# A nanobody against the Mos1 transposase HTH domain-containing protein

The target is the Mos1 transposase HTH domain-containing protein of Aromia moschata.

Target sequence: MLSVQMKQRVNLKFLVKLGKNFSEVYAMLKEVYGNECLSRTQVFELFKRFKQGCETTEDDLRPGKHGKNW

Starting nanobody, numbered sequentially along the chain: QVQLVESGGGSVQAGGSLRLSCAASGSISSLDSVAWFRQAPGKGREGVAVIIAGKFSYDAVKGRFTISQDNAKNTLYLQMNSLKPEDTAMYYCAAVKAVDSSSSGSPYGGVEYWGQGTQVTVSS

Folding the sequences together gives this model.
Amino acid sequence: MLSVQMKQRVNLKFLVKLGKNFSEVYAMLKEVYGNECLSRTQVFELFKRFKQGCETTEDDLRPGKHGKNW
Amino acid sequence: QVQLVESGGGSVQAGGSLRLSCAASGSISSLDSVAWFRQAPGKGREGVAVIIAGKFSYDAVKGRFTISQDNAKNTLYLQMNSLKPEDTAMYYCAAVKAVDSSSSGSPYGGVEYWGQGTQVTVSS
């Protein structure tokens, strides 16, 4: 079963793709998840990671036409 | 395996309204987040509205657009009011579903779905 933390990570990545900044992402996740929300530090580290991944042309590890996996 | 198909686009005078629909082939309630994006000529794709985890909604156009979903009809909507020529764009329905990372091969476990788009044109 997918955990609430895993679902938050997926939603966080989606929000980064929507072009939201860190403050917006954290506020939106906190609104949805309340006390179950990832810590602000955890969200920040994931946000940085996903933003870097969205802007990076990853090395050619076979990005292919299916390279839209998250 | 979700397919998303947009409809409801068209031409409208400034100040008018349109309602876009996005029909899903699978259960829309099983998706973790759904959104509308748009892409105007010569610009990048931008997010317009999102429903996160079926609960929180956000709209980037200062209250002029409202996203909603009807789980019984398996449809996502975008109500667009007070339309401006700047809203002219191809509008896309999008969604993400969390999946087990072991089955997807991705440590973050998301599958992304996109429709083909519907054109909205707003005249002065």

All structures and binding effects described here are computed predictions, not measurements.

## The binder's loops and the target's helices

The first mutant of the starting nanobody is S33→Y + S106→R + E112→D. In CDR1, S33 hydrogen-bonds to target N11 and rests against F14. In CDR3, S106 grazes target W70, while E112 forms a salt bridge with K17 and a hydrogen bond with W70. Predicted binding is greatly reduced, and no reliable pose emerges. Tyrosine may be too bulky for the serine's place, but any of the mutations could be responsible.

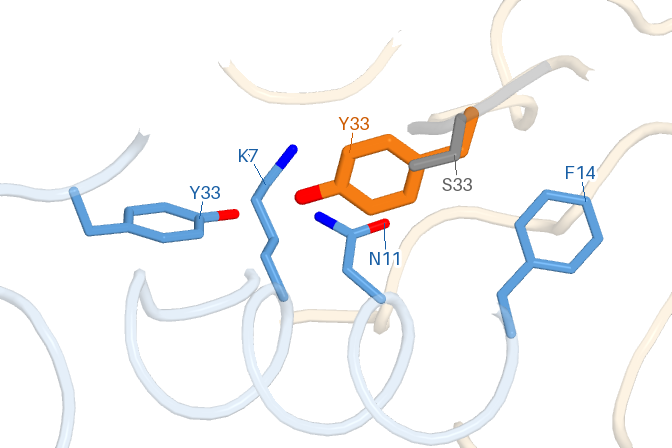
S33→Y laid onto the earlier pose near target K7, N11, F14 and Y33, with the old side chain gray, the new one orange and target residues blue. Dashes in these pictures mark polar contacts in a single prediction; only those that persist from model to model count as bonds in the text.

F56→P replaces a CDR2 ring that lies against target M28, E31 and V32. The mutant is predicted to bind more tightly and becomes the working design, on which further mutations are made. Proline has no lasting target contact, and some packing by binder F37, V50 and Y58 disappears. However, binder G47 gains a backbone hydrogen bond with target L18, and W114 meets K17. Proline restricts the backbone, so it may help by shaping the loop and letting the framework settle differently.

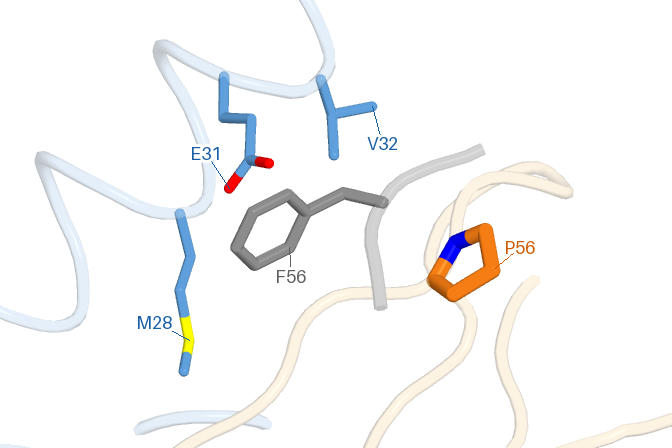
F56→P with target M28, E31 and V32.

Next comes I52→S + K55→V + E112→D. Binder I52 sits against target N11, L15 and V32, K55 also touches V32, and E112 pairs with K17. Predicted binding falls sharply, with no dependable pose. Serine plausibly leaves the greasy patch at L15 and V32 uncovered, though the shorter acid at 112 or the loss of K55 could also matter.

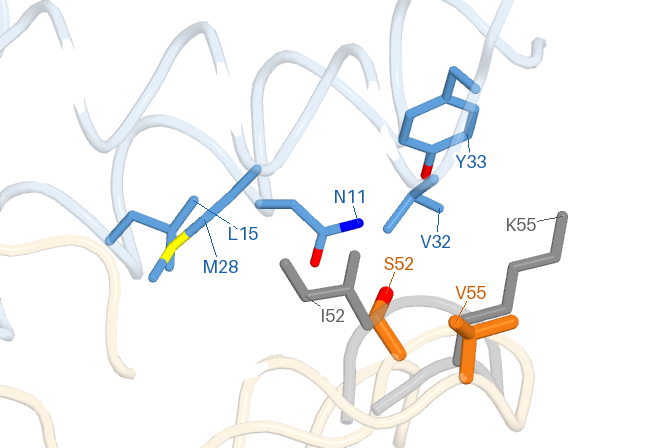
I52→S + K55→V laid onto the earlier pose, with target N11, L15, M28, V32 and Y33.

## CDR3 and the surface around target F14

V111→D + E112→Y changes a valine with no stable target contact and the glutamate paired with target K17. Predicted binding is improved, and both mutations join the working design. Y112 lies against target K13, F14, K17 and W70, and hydrogen-bonds to the backbones of V10 and G67. D111 touches target K68, and binder R45 gains a salt bridge with D59. Lysines have long hydrocarbon stems, so a ring covering those stems and nearby aromatics may be worth more than an exposed salt bridge. The contacts point to tyrosine, although its effect is not separated from that of D111.

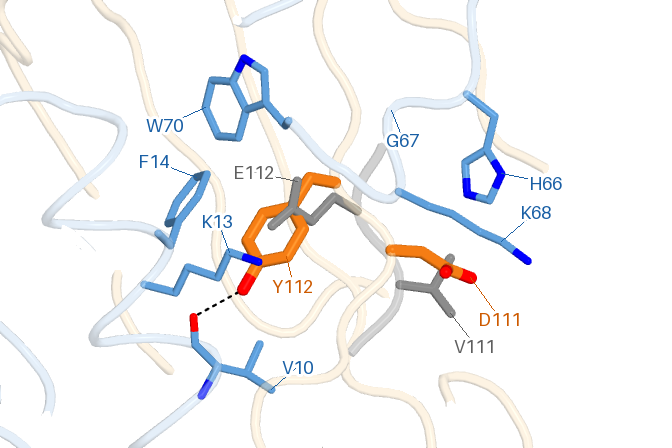
V111→D + E112→Y with target V10, K13, F14, H66, G67, K68 and W70.

Y108→F removes the hydroxyl from a tyrosine that hydrogen-bonds to target R49 and leans on R49 and F50. Predicted binding is essentially unchanged, so the working design keeps tyrosine. Phenylalanine retains the packing and also touches target K13, while framework contacts rearrange. The hydroxyl appears dispensable.

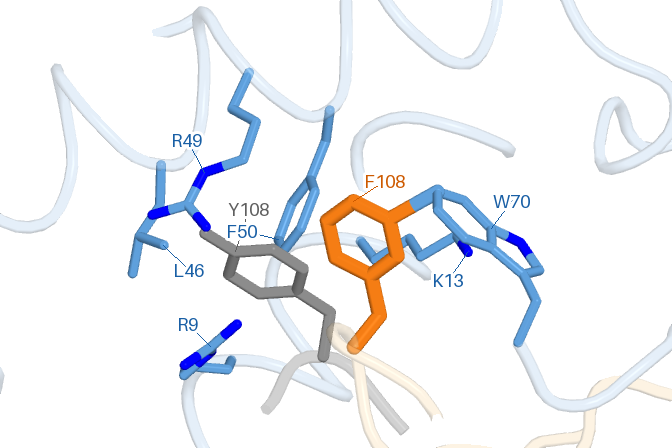
Y108→F with target R9, K13, L46, R49, F50 and W70.

In S33→A + I52→L + Y112→E, the outgoing serine bonds to target N11, the isoleucine touches N11, F14, L15 and V32, and the tyrosine spans K13, F14, K17 and W70. This mutant is predicted to bind much more weakly. A33 still touches F14 but loses the hydrogen bond, and L52 meets N11, M28 and V32. E112 recovers its salt bridge but reaches only K17. Losing the ring and the serine hydroxyl probably both contribute.

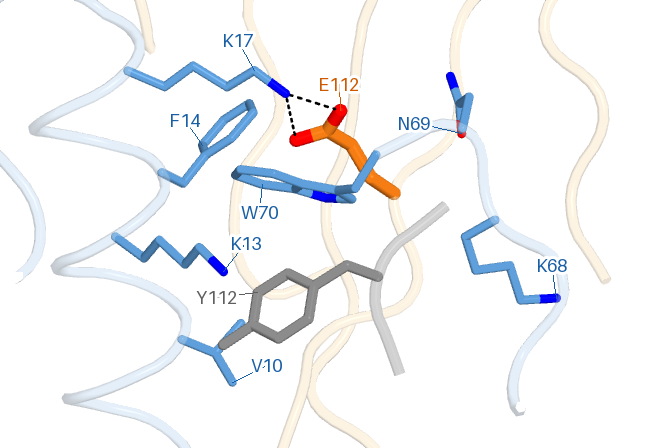
Y112→E with target V10, K13, F14, K17, K68, N69 and W70.

V96→Y acts alone on a CDR3 valine nestled against target V10 and F14. Predicted binding drops steeply, and the complex has no convincing pose. The likely cause is crowding, since a space against a helix that suits valine may have no room for a ring.

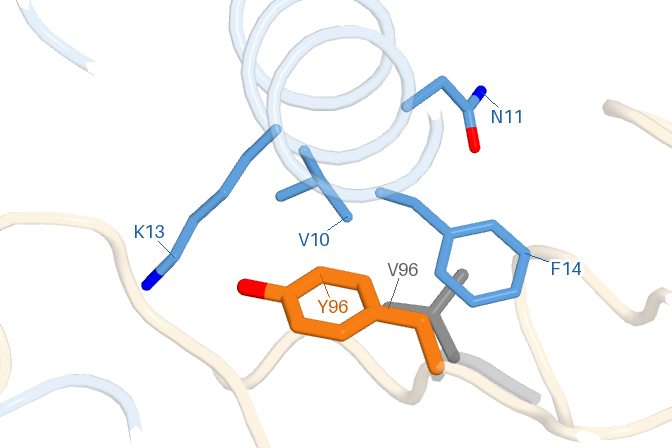
V96→Y with target V10, N11, K13 and F14.

I52→L + P56→F + Y112→E alters the isoleucine beside target L15 and V32, the proline that has no lasting contact, and the tyrosine over F14 and K17. Predicted binding is reduced. The pose shifts, with L52 reaching target M28, F56 touching M28 and E31, and E112 forming salt bridges with K13 and K17. Meanwhile, binder R45 and G47 lose hydrogen bonds to target K17 and K20. The added charge pairs seem not to repay the loss of the tyrosine and these framework bonds.

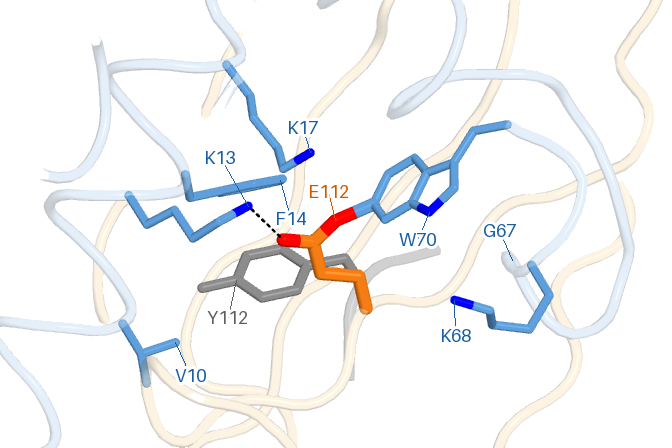
Y112→E with target V10, K13, F14, K17, G67, K68 and W70.

V34→Y enlarges a CDR1 residue that only brushes target F14. The mutant is predicted to bind more weakly. Tyrosine makes no more contact than valine did, while binder R45 loses its D59 salt bridge and its contact with target L61, and Y112 loses its bond to target G67. The effect is probably indirect, perhaps through disturbed packing within the nanobody.

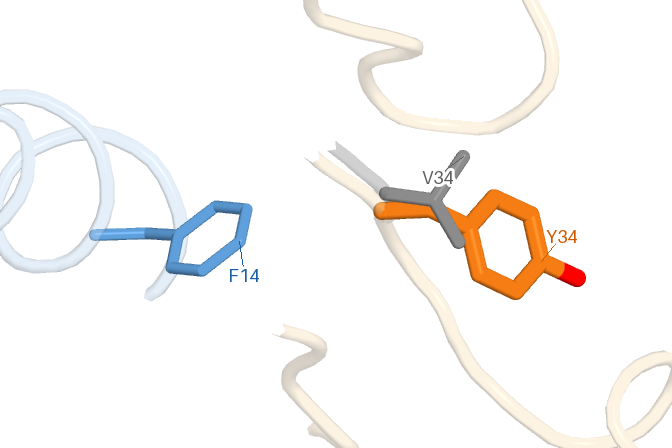
V34→Y with target F14.

V96→I adds a single carbon to the valine against target V10 and F14. Predicted binding is reduced. Isoleucine touches the same residues, but the pose moves, and binder D111 trades target K68 for a salt bridge with R62. Together with the tyrosine result, this suggests a tight size limit at position 96.

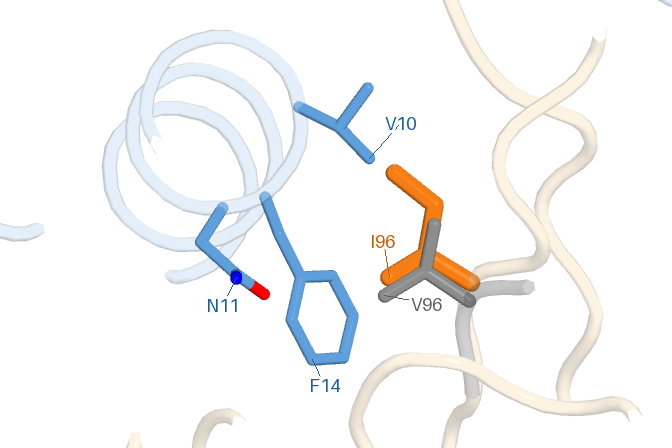
V96→I with target V10, N11 and F14.

A95→V + Y108→T + Y112→P changes an alanine that skims target F14, the ring on R49 and F50, and the ring spanning K13 to W70. Again, the mutant is predicted to bind more weakly. In the shifted pose V95 remains marginal, T108 has no stable contact, and P112 keeps only F14 and K17. Binder D111 picks up a salt bridge with target K13, which apparently cannot make up for the lost aromatic surface.

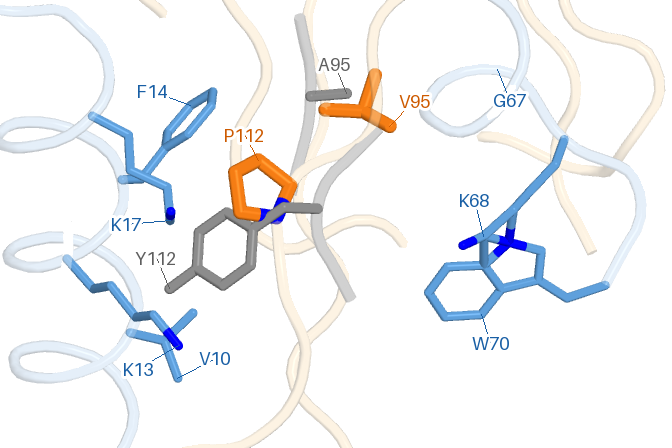
A95→V + Y112→P with target V10, K13, F14, K17, G67, K68 and W70.

V99→S + Y108→S + Y112→E replaces those same tyrosines, along with a valine that grazes target L2. The loss in predicted binding is large. The pose changes, leaving S99 barely at L2, S108 brushing M6 and K13, and E112 holding only K17. Stripping both rings from CDR3 is the probable cause, though their shares cannot be separated.

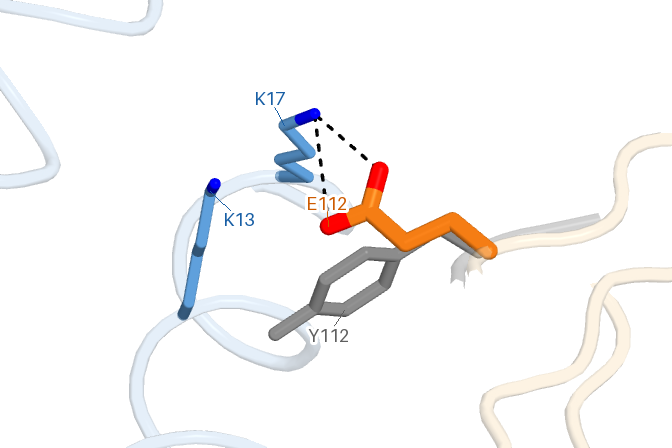
Y112→E with target K13 and K17, the old binder laid onto the new pose.

## The binder's contacts near target N11 and V32

S33→P + A53→V + Y113→V affects the serine bonded to target N11, an alanine lightly touching target N11, V32 and Y33, and a tyrosine hydrogen-bonded to H66. Predicted binding is greatly reduced, and no trustworthy pose is found. Proline lacks the serine's hydroxyl and may distort CDR1, but crowding at 53 or loss of the H66 contact could explain the result equally well.

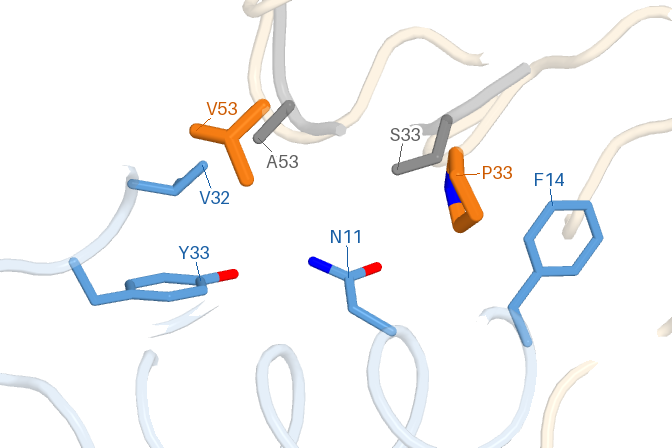
S33→P + A53→V with target N11, F14, V32 and Y33.

V34→M + V99→S + Y112→E combines changes to valines at the fringes of target F14 and L2 with removal of the ring over F14 and K17. The mutant is predicted to bind far more weakly. M34 and S99 stay peripheral, and E112 offers only the K17 salt bridge. Binder R45 and G47 also lose their bonds to the backbones of target K17 and L18. Suspicion again falls on the missing tyrosine, although M34 could act indirectly.

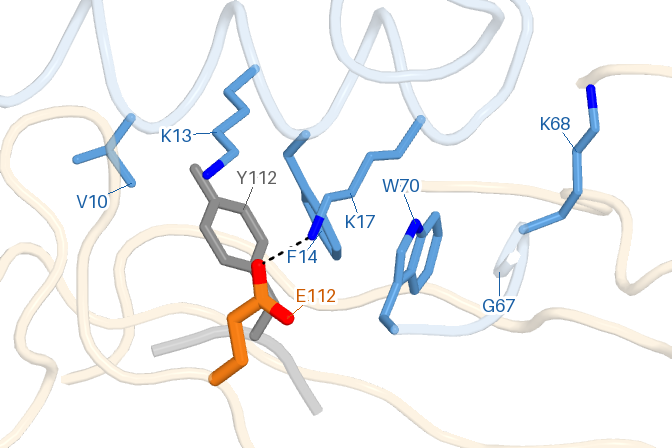
Y112→E with target V10, K13, F14, K17, G67, K68 and W70.

In I52→L + Y58→T + D100→F, the isoleucine contacts target N11, F14, L15 and V32, the tyrosine has no stable partner, and the aspartate touches L2. Predicted binding is improved, and all three mutations enter the working design. L52 gives up F14 but extends to target M28 and L29, F100 rests on M6, and T58 stays clear of the target. Better hydrophobic coverage plausibly outweighs the loss of a few R45 and Y112 contacts. Leucine also appeared in mutants with weaker predicted binding, but always alongside Y112→E, which may have masked a benefit.

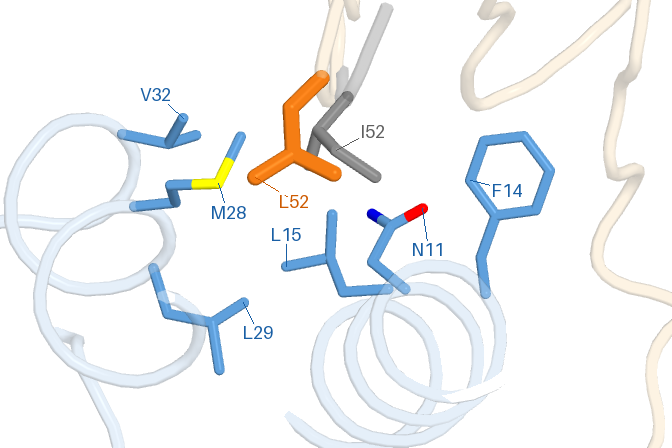
I52→L with target N11, F14, L15, M28, L29 and V32.

L52→I + Y112→E swaps the leucine reaching target M28 and L29 and the tyrosine covering K13, F14 and K17. Predicted binding is much reduced. The pose shifts, I52 retains only N11, L15 and V32, and E112 is confined to K17. Every mutant returning to glutamate at 112 has weaker predicted binding, which argues for the ring even though that mutation is never made alone.

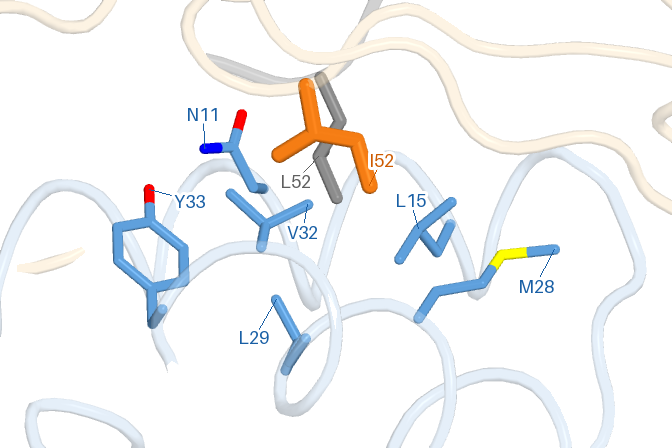
L52→I with target N11, L15, M28, L29, V32 and Y33.

## Target K7, V10 and the neighboring hydrophobic patch

A98→L + S103→A + D111→N changes an alanine against target V10 and two CDR3 residues that currently lack stable contacts. The mutant is predicted to bind more tightly and becomes the working design. L98 covers both V10 and the side chain of K7, while A103 makes no lasting contact and N111 grazes target N69. Binder P107 now meets target S3 and K7, and binder D32 hydrogen-bonds to N11, although L52 slips off L29. Leucine filling spare room along the helix is the likeliest explanation, but it is not tested separately.

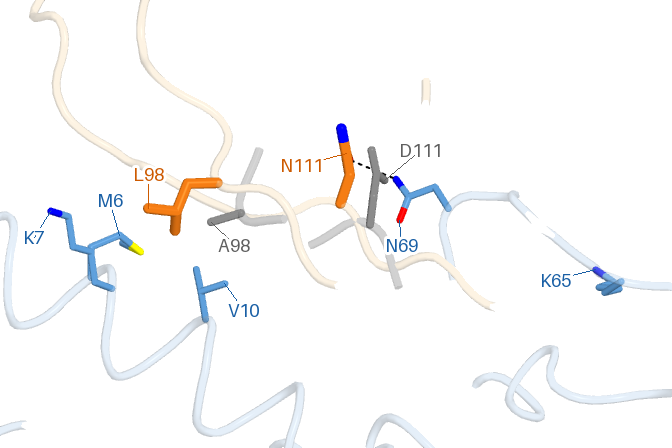
A98→L + D111→N with target M6, K7, V10, K65 and N69.

L52→Q puts an amide in place of the leucine lying against target N11, L15, M28 and V32. Predicted binding is reduced, so leucine stays. Glutamine keeps N11 and V32 and hydrogen-bonds to the M28 backbone, but loses L15. Binder P107 and Y112 also lose contact with target K7 and W70, respectively. The new hydrogen bond probably fails to offset placing a polar group on a mostly nonpolar patch.

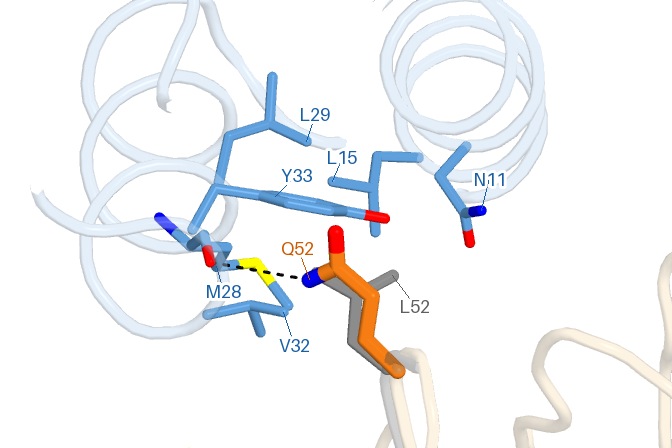
L52→Q with target N11, L15, M28, L29, V32 and Y33.

## The complex as a whole

The best design carries I52→L + F56→P + Y58→T + A98→L + D100→F + S103→A + V111→N + E112→Y. It is predicted to bind much more tightly than the starting nanobody, with a confidently modelled interface.

Final sequence: QVQLVESGGGSVQAGGSLRLSCAASGSISSLDSVAWFRQAPGKGREGVAVILAGKPSTDAVKGRFTISQDNAKNTLYLQMNSLKPEDTAMYYCAAVKLVFSSASGSPYGGNYYWGQGTQVTVSS

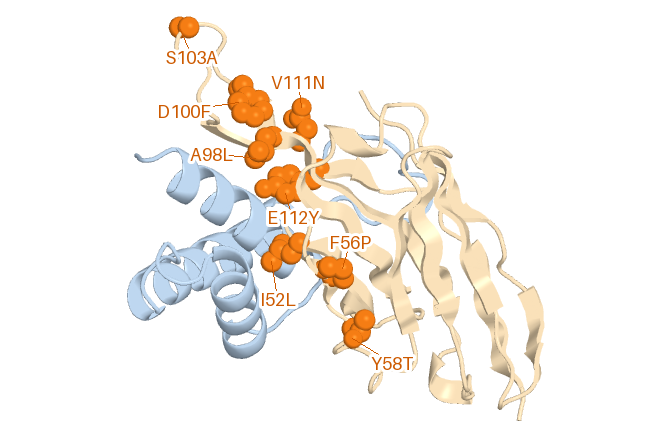
The whole final complex, with the target pale blue, the binder pale orange and side chains that differ from the start as orange spheres.

## What this target wants from a binder

The predictions favor close, mostly nonpolar packing along the target helix that carries K7, V10, N11, F14, K17 and L18. At binder position 112 they favor tyrosine, which covers K13, F14, K17 and W70 and bonds to the V10 backbone. Position 96 suits valine against F14, whereas 98 has room for leucine against K7 and V10, with P107 nearby. Position 52 suits an aliphatic side chain, probably leucine, against L15, M28 and V32. Proline is favored at 56 despite making no lasting contact.

Polar contacts frame this core. Binder D32 and S33 bond to target N11, and binder D59 pairs with K20. In the framework, R45 and G47 hold the target's K17–K20 stretch, while W114 and Q116 meet its tail.

The predictions argue against enlarging position 96, placing tyrosine at 34 or making 52 polar. With less certainty, since these mutations came in groups, they also disfavor replacing S33 or trading the ring at 112 for an acid, however inviting the target's lysines look.